The starting design is a 65-residue minibinder that lays its first and third helices against a RimI-like acetylase from Rhodospirillales, while its tail reaches along the enzyme's surface. All structures and binding outcomes here are computational estimates, and none has been measured.

Target: MQPATESAQPLIRTARASDAGGIARVHVESWVDAYAGLLPDAHLIRLRPQAQIASWDRRLASLAGRAGTLVAASEDEIVGFAHFGMSRDTQGHEESAGEVFMLYVATDWRDQGIGRSLLRHGFAALQLGGASGAEVWCLAENRAAIGFYQRLGGRRLPVARLERVGGADFPVIGYHWELPALQ

Starting binder: RPSLAERALAIALRLVRAKGDPDVRRRYDRLASTEFASDDDFFEAFMEFMSRNFGPDVPRGFPFR

A model of the two together, with the target as the first chain:
Amino acid sequence: MQPATESAQPLIRTARASDAGGIARVHVESWVDAYAGLLPDAHLIRLRPQAQIASWDRRLASLAGRAGTLVAASEDEIVGFAHFGMSRDTQGHEESAGEVFMLYVATDWRDQGIGRSLLRHGFAALQLGGASGAEVWCLAENRAAIGFYQRLGGRRLPVARLERVGGADFPVIGYHWELPALQ
Amino acid sequence: RPSLAERALAIALRLVRAKGDPDVRRRYDRLASTEFASDDDFFEAFMEFMSRNFGPDVPRGFPFR
């Protein structure tokens, strides 16, 4: 008889089309946590899902969408995901840079190394696709994300950007790694 | 305690009311009254609703704590 409760780390794998609902659940959970716990009601008007991801069903219908998406799966439950590809803003960049656009872990699964594992696998996939570096961007006020990327050896990019959210501009900052990283 | 779906709908309703668009309100009402076969089906429909009606305003890296 196998041990009934041996908890393995969630499996990191490429997303399948059937993962769309589980990814959407983790995405919504992260969005709700940001709205309900951290921001005044006036700011809720300014926060909406990212438009470039119209639905996970549509994104995961294509090979490119699946190849750019990793999930963390605990048995039959999606507990985290990463979405990545070539950097969306390459004006002024002289090298091919990868970017991790989204990195989310379900609330009850945070602080267990899943985010690091997703990022490590995403960086490996970007390197295999030809990227020599990778970057992430987060709100300048997101102290948890900043601490996470710094602990993982991310180097602060010197230029901040502004992201328009609900009619207001919020500064975002970038971190980068030369690849390979996080091995 | 309210479920994740109930919490998501409550926040979305605030955005729908602030927008003041009757078509968005009708789409919200349809979403909120639909019986889904699973929670995952609901969350996919919720993301589609938000994307269609509000577009891209979620900052990068948010809300990864």
């Amino acid at each position: 008889m196998q041990p009934a409760t041996e908890s393995a780390q969630p499996l990191i794998r490429t997303a399948r089309a059937s993962d769309a609902g589980g990814i959407a659940r983790v995405h919504v959970e992260s969005w709700v946590d940001a709205y309900a716990g951290l921001l005044p009601d006036a700011h809720l008007i300014r926060l909406r899902p990212q438009a470039q991801i119209a639905s996970w069903d549509r994104r995961l219908a294509s090979l490119a969408g699946r190849a750019g998406t990793l999930v963390a799966a605990s048995e039959d439950e999606i507990v985290g995901f990463a979405h990545f590809g070539m950097s969306r803003d390459t004006q002024g960049h002289e090298e091919s840079a990868g970017e991790v656009f989204m990195l989310y872990v379900a609330t009850d699964w945070r602080d267990q190394g899943i985010g690091r594992s997703l990022l490590r696998h995403g960086f490996a996939a970007l390197q295999l696709g030809g990227a020599s570096g990778a970057e992430v961007w987060c709100l300048a006020e997101n102290r948890a994300a900043i601490g996470f990327y710094q602990r993982l050896g991310g180097r602060r990019l010197p230029v901040a950007r502004l992201e328009r959210v609900g009619g207001a501009d919020f500064p975002v900052i970038g971190y980068h790694w030369e690849l390979p990283a996080l091995q | 305690r309210p479920s994740l779906a109930e919490r998501a709908l409550a926040i979305a309703l605030r955005l729908v009311r602030a927008k003041g668009d009757p078509d968005v309100r009708r789409r919200y009402d349809r979403l909120a009254s639909t019986e889904f076969a699973s929670d995952d089906d609901f969350f996919e429909a919720f993301m589609e609703f938000m994307s269609r009606n509000f577009g891209p305003d979620v900052p990068r890296g948010f809300p990864f704590r």

The binder's I11 and L15 in helix 1, and F43, F46 and M47 in helix 3, cover a hydrophobic patch around the target's A24, V28, W31 and V32. Beside it, binder D40 forms a salt bridge with target R25.

## Design 1: A8->Y

What would you expect from A8->Y in helix 1?

Prediction: Roughly unchanged binding. Alanine only grazes the target, whereas tyrosine rests on target V28, V32 and I45 and hydrogen-bonds to the L47 backbone. The binder also sits differently, and the added contacts bring no clear gain, so alanine stays.

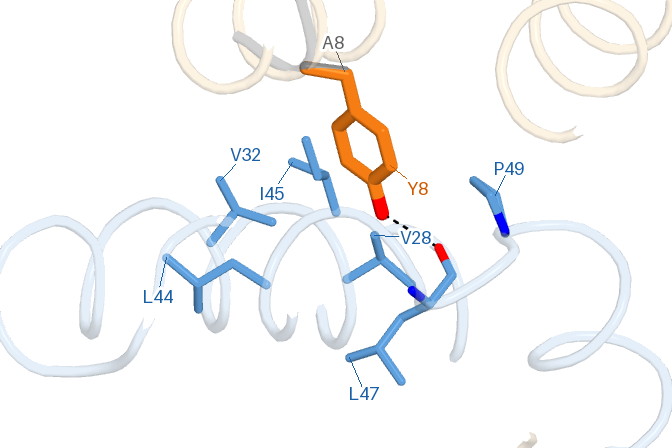
A8->Y near target V28, V32 and I45, with the old binder overlaid on the new pose (old side chain gray, new orange, target residues blue). Here and below, any dashes link polar atoms that lie close in one sampled model; the text follows the consensus of the predictions, so the two can differ.

## Design 2: L15->G

Imagine changing only L15->G in helix 1. How would affinity compare?

Prediction: Far lower. Leucine touches target W31 and I45, and with glycine the binder cannot be placed reliably. Removing the side chain probably costs both hydrophobic contact and helix stability.

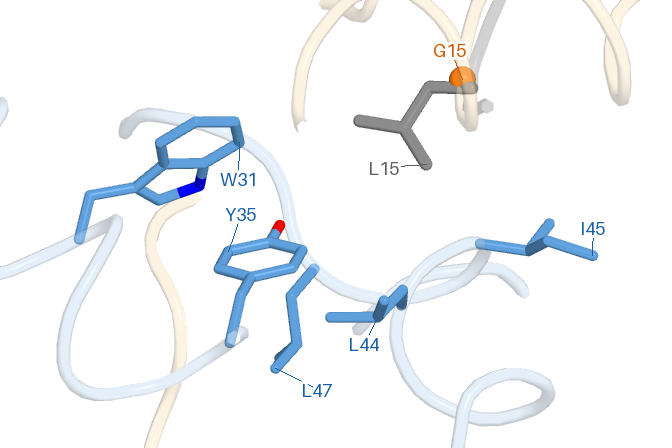
L15->G near target W31 and I45, overlaid on the earlier pose.

## Design 3: E44->Q and G55->N

Could E44->Q in helix 3, with G55->N in the following loop, tighten the hold?

Prediction: No, the hold stays similar. Glutamate hydrogen-bonds along target S55 to D57, despite sharing D57's negative charge, while neutral glutamine lies against target A20 and G21. Binder position 55 only skims the surface either way. Neither substitution is kept.

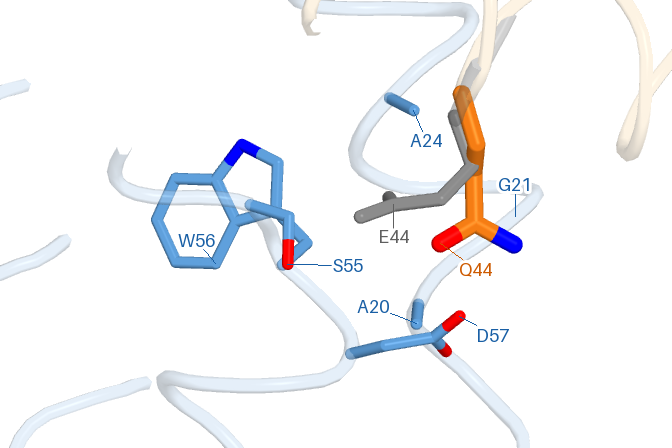
E44->Q among target A20, G21, S55 and D57.

## Design 4: I11->Y and M47->L

How would I11->Y in helix 1 and M47->L in helix 3 change engagement?

Prediction: They weaken it. Isoleucine contacts target W31 and V32, and methionine contacts target A24, H27 and V28. The variant has no dependable pose. A bulky ring or a branched leucine might fit poorly, but their effects cannot be separated.

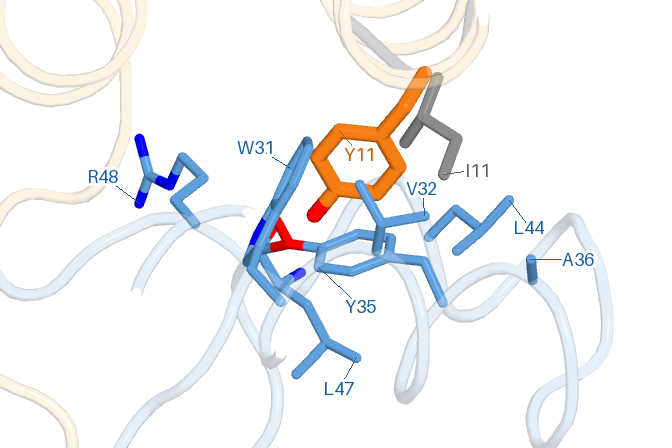
I11->Y near target W31 and V32, overlaid on the earlier pose.

## Design 5: A8->I and G55->I

Do A8->I in helix 1 and G55->I in the loop make the binder less effective?

Prediction: Yes, much less. Both original residues only brush the target, and the variant's placement is uncertain, so contacts do not explain the drop. Either isoleucine might strain the binder's own shape.

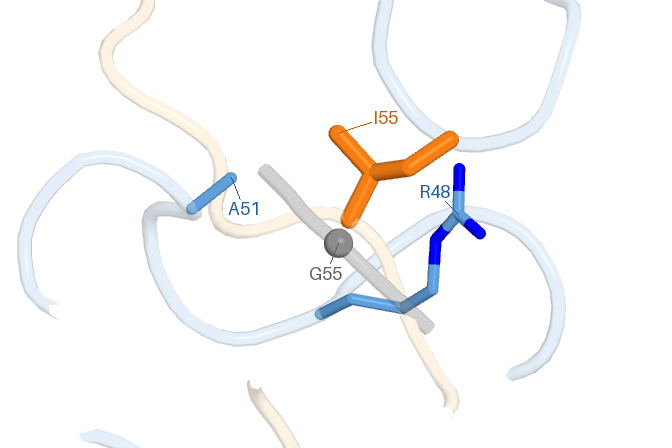
G55->I near target R48 and A51, overlaid on the earlier pose.

## Design 6: D57->I

What should we expect from D57->I in the binder's tail?

Prediction: About the same binding. Aspartate hardly meets the target, while isoleucine settles against target W31 and L44, and binder R65 gains a salt bridge to target D111. These contacts look helpful but yield no clear advantage, so the substitution is dropped.

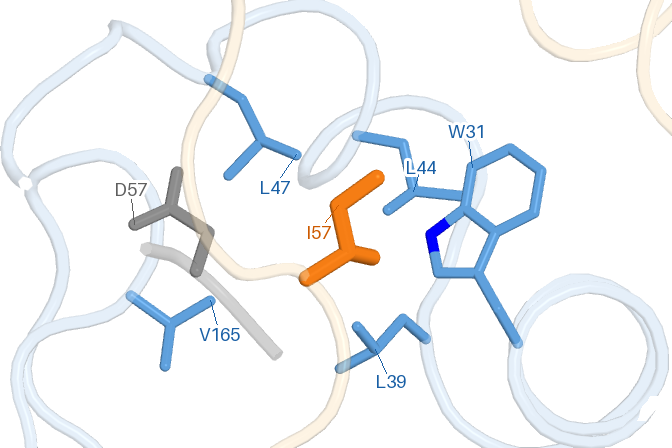
D57->I near target W31 and L44, with the old binder overlaid on the new pose.

## Design 7: R7->W

Suppose the only change is R7->W in helix 1. How would affinity compare?

Prediction: Much lower. Arginine makes only glancing contact with target V32 and D33, which hardly accounts for the loss, and tryptophan gives no trustworthy pose. The start remains the best design so far.

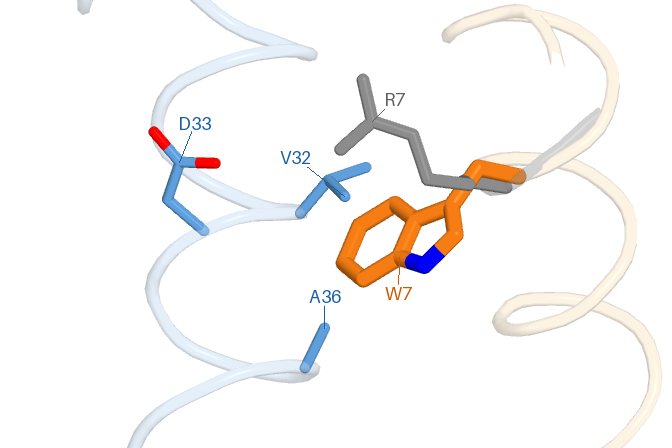
R7->W near target V32, D33 and A36, overlaid on the earlier pose.

## Design 8: L15->M and P59->M

Could L15->M in helix 1 and P59->M in the tail give a tighter hold?

Prediction: Yes, a tighter hold. As the pose shifts, binder M15 keeps leucine's contact with target W31 and trades target I45 for L44. Where proline touches target V165, M59 lies on target V28 and W31, its backbone hydrogen-bonding to H27. The backbones of binder V58 and G61 also gain hydrogen bonds to target W31 and Y104, respectively.

Replacing rigid proline may let the tail settle onto the hydrophobic patch, though neither substitution is tested alone. Both carry forward.

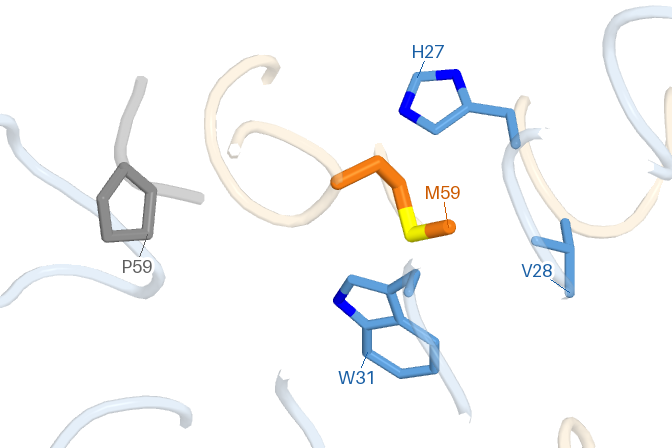
P59->M near target H27, V28 and W31, with the old binder overlaid on the new pose.

## Design 9: E44->H

How would E44->H in helix 3 affect engagement?

Prediction: It leaves engagement about the same. Glutamate now touches target A20, A24, W56 and D57. Histidine avoids the charge repulsion and hydrogen-bonds to target D57, but the pose shifts and binder G61 loses its bond to target Y104. Gains and losses may cancel, and glutamate stays.

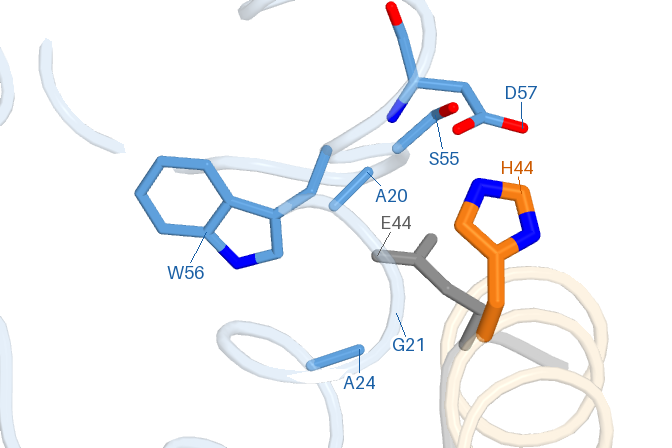
E44->H among target A20, A24, W56 and D57.

## Design 10: F64->L

Does F64->L, near the tail's tip, make the binder less effective?

Prediction: No, more effective. Phenylalanine touches target A145 in the current pose, whereas leucine nestles against target L103 and F148. Binder S51 also gains contact with target A54. The smaller side chain seems to suit this hydrophobic recess, and it joins the best design so far.

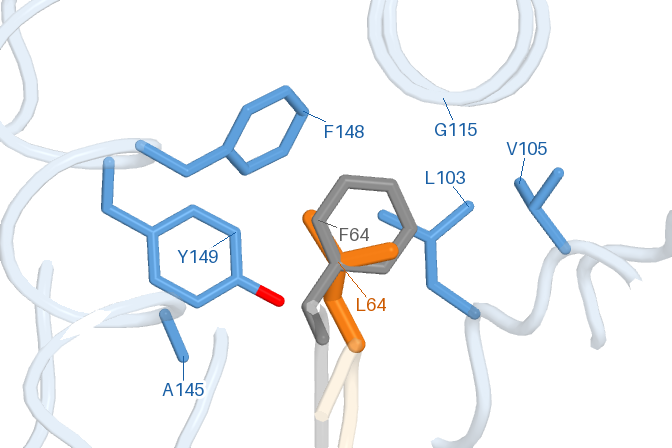
F64->L among target L103, A145 and F148.

## Design 11: E44->Y

What would you expect with E44->Y in helix 3?

Prediction: Much weaker binding. Tyrosine hydrogen-bonds to target D57 but gives up glutamate's contacts with target A20, A24 and W56. Histidine makes a similar trade without harm, so the contacts alone do not explain this. The larger ring may be harder to accommodate.

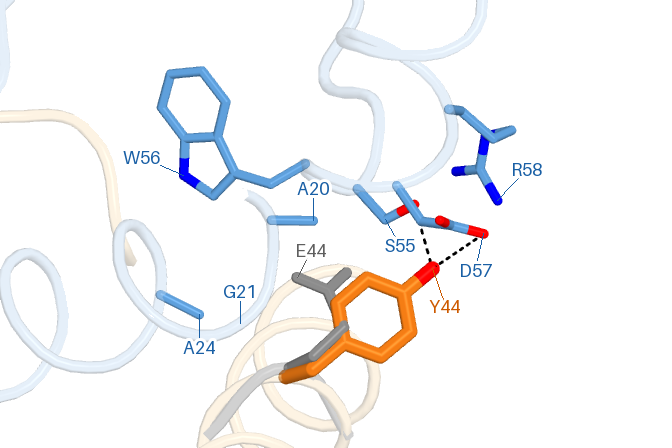
E44->Y among target A20, A24, W56 and D57.

## Design 12: F43->Q

Imagine the best design so far with just F43->Q in helix 3. How would affinity compare?

Prediction: Far lower. Phenylalanine spreads across target A24, R25 and V28, and no reliable pose emerges with glutamine. A polar amide is probably a poor replacement for that broad nonpolar face.

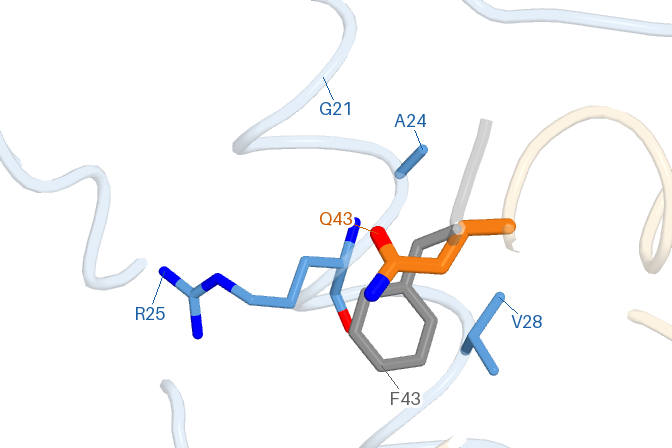
F43->Q beside target A24, R25 and V28.

## Design 13: M59->S

Could M59->S in the tail tighten the hold?

Prediction: No, it loosens. Methionine lies on target V28 and W31, while serine finds no lasting contact. The pose shifts, and binder V58 loses its backbone hydrogen bond to target W31. Serine is likely too short and polar to anchor the tail.

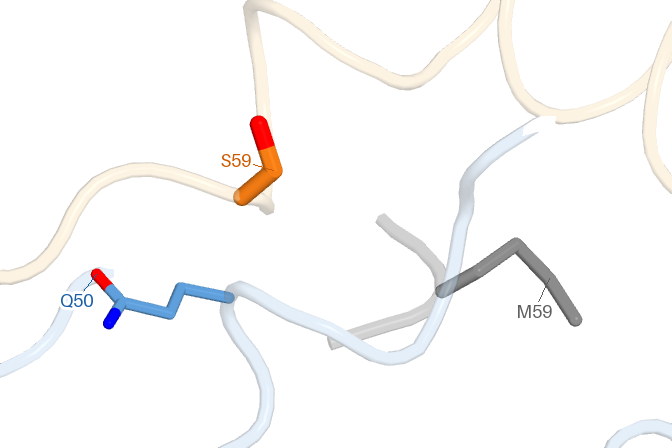
M59->S with target Q50, the old binder overlaid on the new pose.

## Design 14: M59->V

How would M59->V at the same spot change engagement?

Prediction: It weakens engagement greatly. Valine leaves target V28 and W31 and merely grazes V165. Again the pose shifts and binder V58 loses its hydrogen bond. Being hydrophobic is apparently not enough without methionine's reach and flexibility.

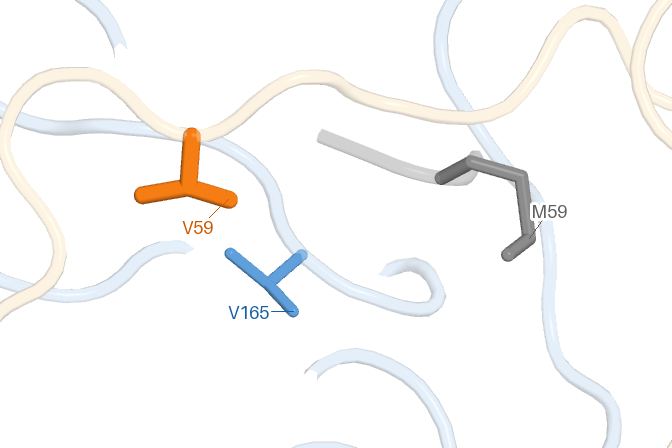
M59->V near target V165, with the old binder overlaid on the new pose.

## Design 15: E44->L

Does E44->L in helix 3 make the binder less effective?

Prediction: No, more effective. Leucine gives up a hydrogen bond to the target's D57 backbone but fits against target A20, G21, A24 and D57 without charge repulsion. Binder M47 also gains contact with target W56.

Glutamine, histidine and tyrosine remove the charge too, without benefit, so leucine's nonpolar shape probably matters. The substitution is kept.

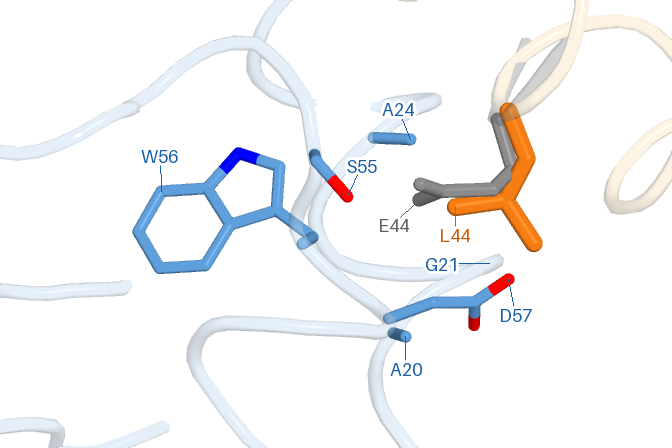
E44->L among target A20, G21, A24 and D57.

## Design 16: R14->M and R65->L

What would you expect from R14->M in helix 1 with R65->L at the tail's end?

Prediction: Weaker binding. In this pose, neither residue at binder position 14 has a stable target contact. Binder R65 forms a salt bridge with target D111, despite the nearby positive R110, while leucine only brushes R110. Losing that bridge may contribute, though either substitution could be responsible.

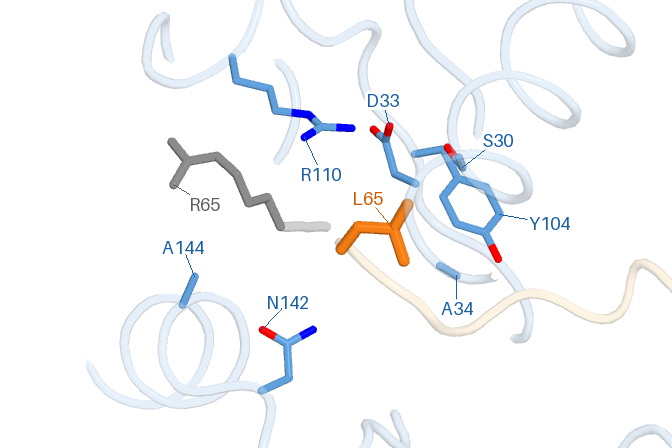
R65->L with target Y104, R110 and N142.

## Design 17: M59->R

Suppose the tail carries M59->R. How would affinity compare with the best design so far?

Prediction: Lower. Arginine gives up methionine's contacts with target H27, V28 and W31 and ends up near the similarly charged target R88. In the shifted pose, binder D40 loses its salt bridge to target R25. Length without a nonpolar tip seems insufficient.

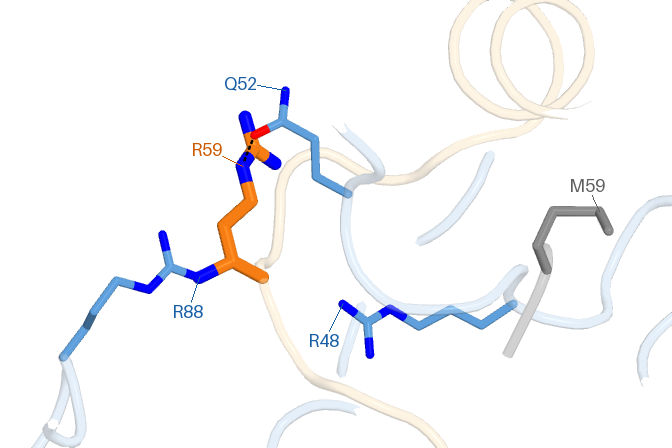
M59->R with target R48, Q52 and R88, the old binder overlaid on the new pose.

## Design 18: F43->W

Could F43->W in helix 3 give a tighter hold?

Prediction: No, a looser one. Tryptophan covers target A24, R25 and V28 just as phenylalanine does, but the salt bridge between binder D40 and target R25 disappears. The bigger ring may disturb that neighboring pair, and phenylalanine stays.

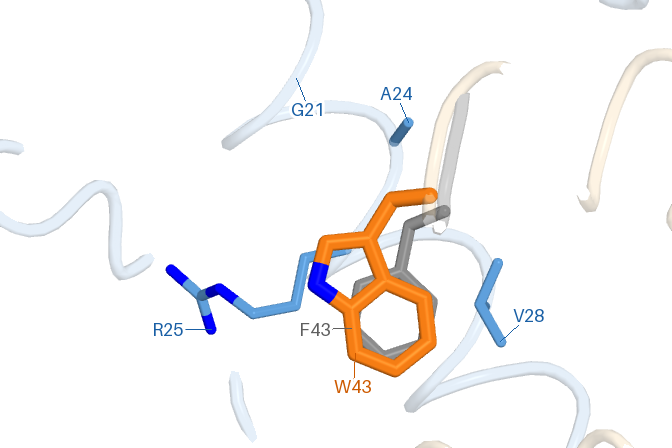
F43->W beside target A24, R25 and V28.

## What this target wants

Design 15 is the best overall. It carries L15->M, E44->L, P59->M and F64->L, and its predicted binding is far better than the start's, with a confidently modelled interface.

Final binder: RPSLAERALAIALRMVRAKGDPDVRRRYDRLASTEFASDDDFFLAFMEFMSRNFGPDVMRGFPLR

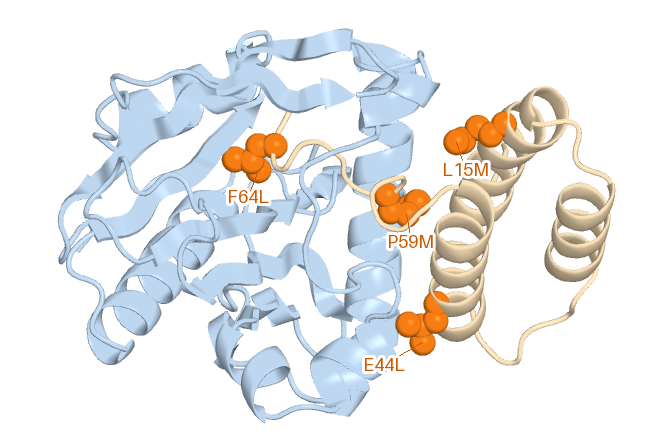
The final complex, with the target pale blue, the binder pale orange and side chains that differ from the start as orange spheres.

The predictions favor a closely fitted hydrophobic cover over the target's A24, V28, W31 and V32, supplied by binder I11, M15, F43, F46, M47 and M50. On the binder's helices, position 15 suits leucine or methionine, position 43 prefers phenylalanine to glutamine or tryptophan, and position 44 does best with leucine.

In the tail, they favor long, flexible, nonpolar methionine at 59, reaching target V28 and W31, and leucine at 64, against target L103, V105 and F148. Backbone hydrogen bonds help secure the tail, and salt bridges from binder D40 to target R25 and from binder R65 to target D111 look worth preserving.

The binder substitutions predicted to hurt most on their own are tryptophan at 7, glycine at 15, glutamine at 43, tyrosine at 44 and valine at 59, where serine and arginine are also best avoided. Extra contacts at binder positions 8 and 57 bring no clear predicted gain, which suggests that good fit at the anchoring positions matters more than simply touching more of the target.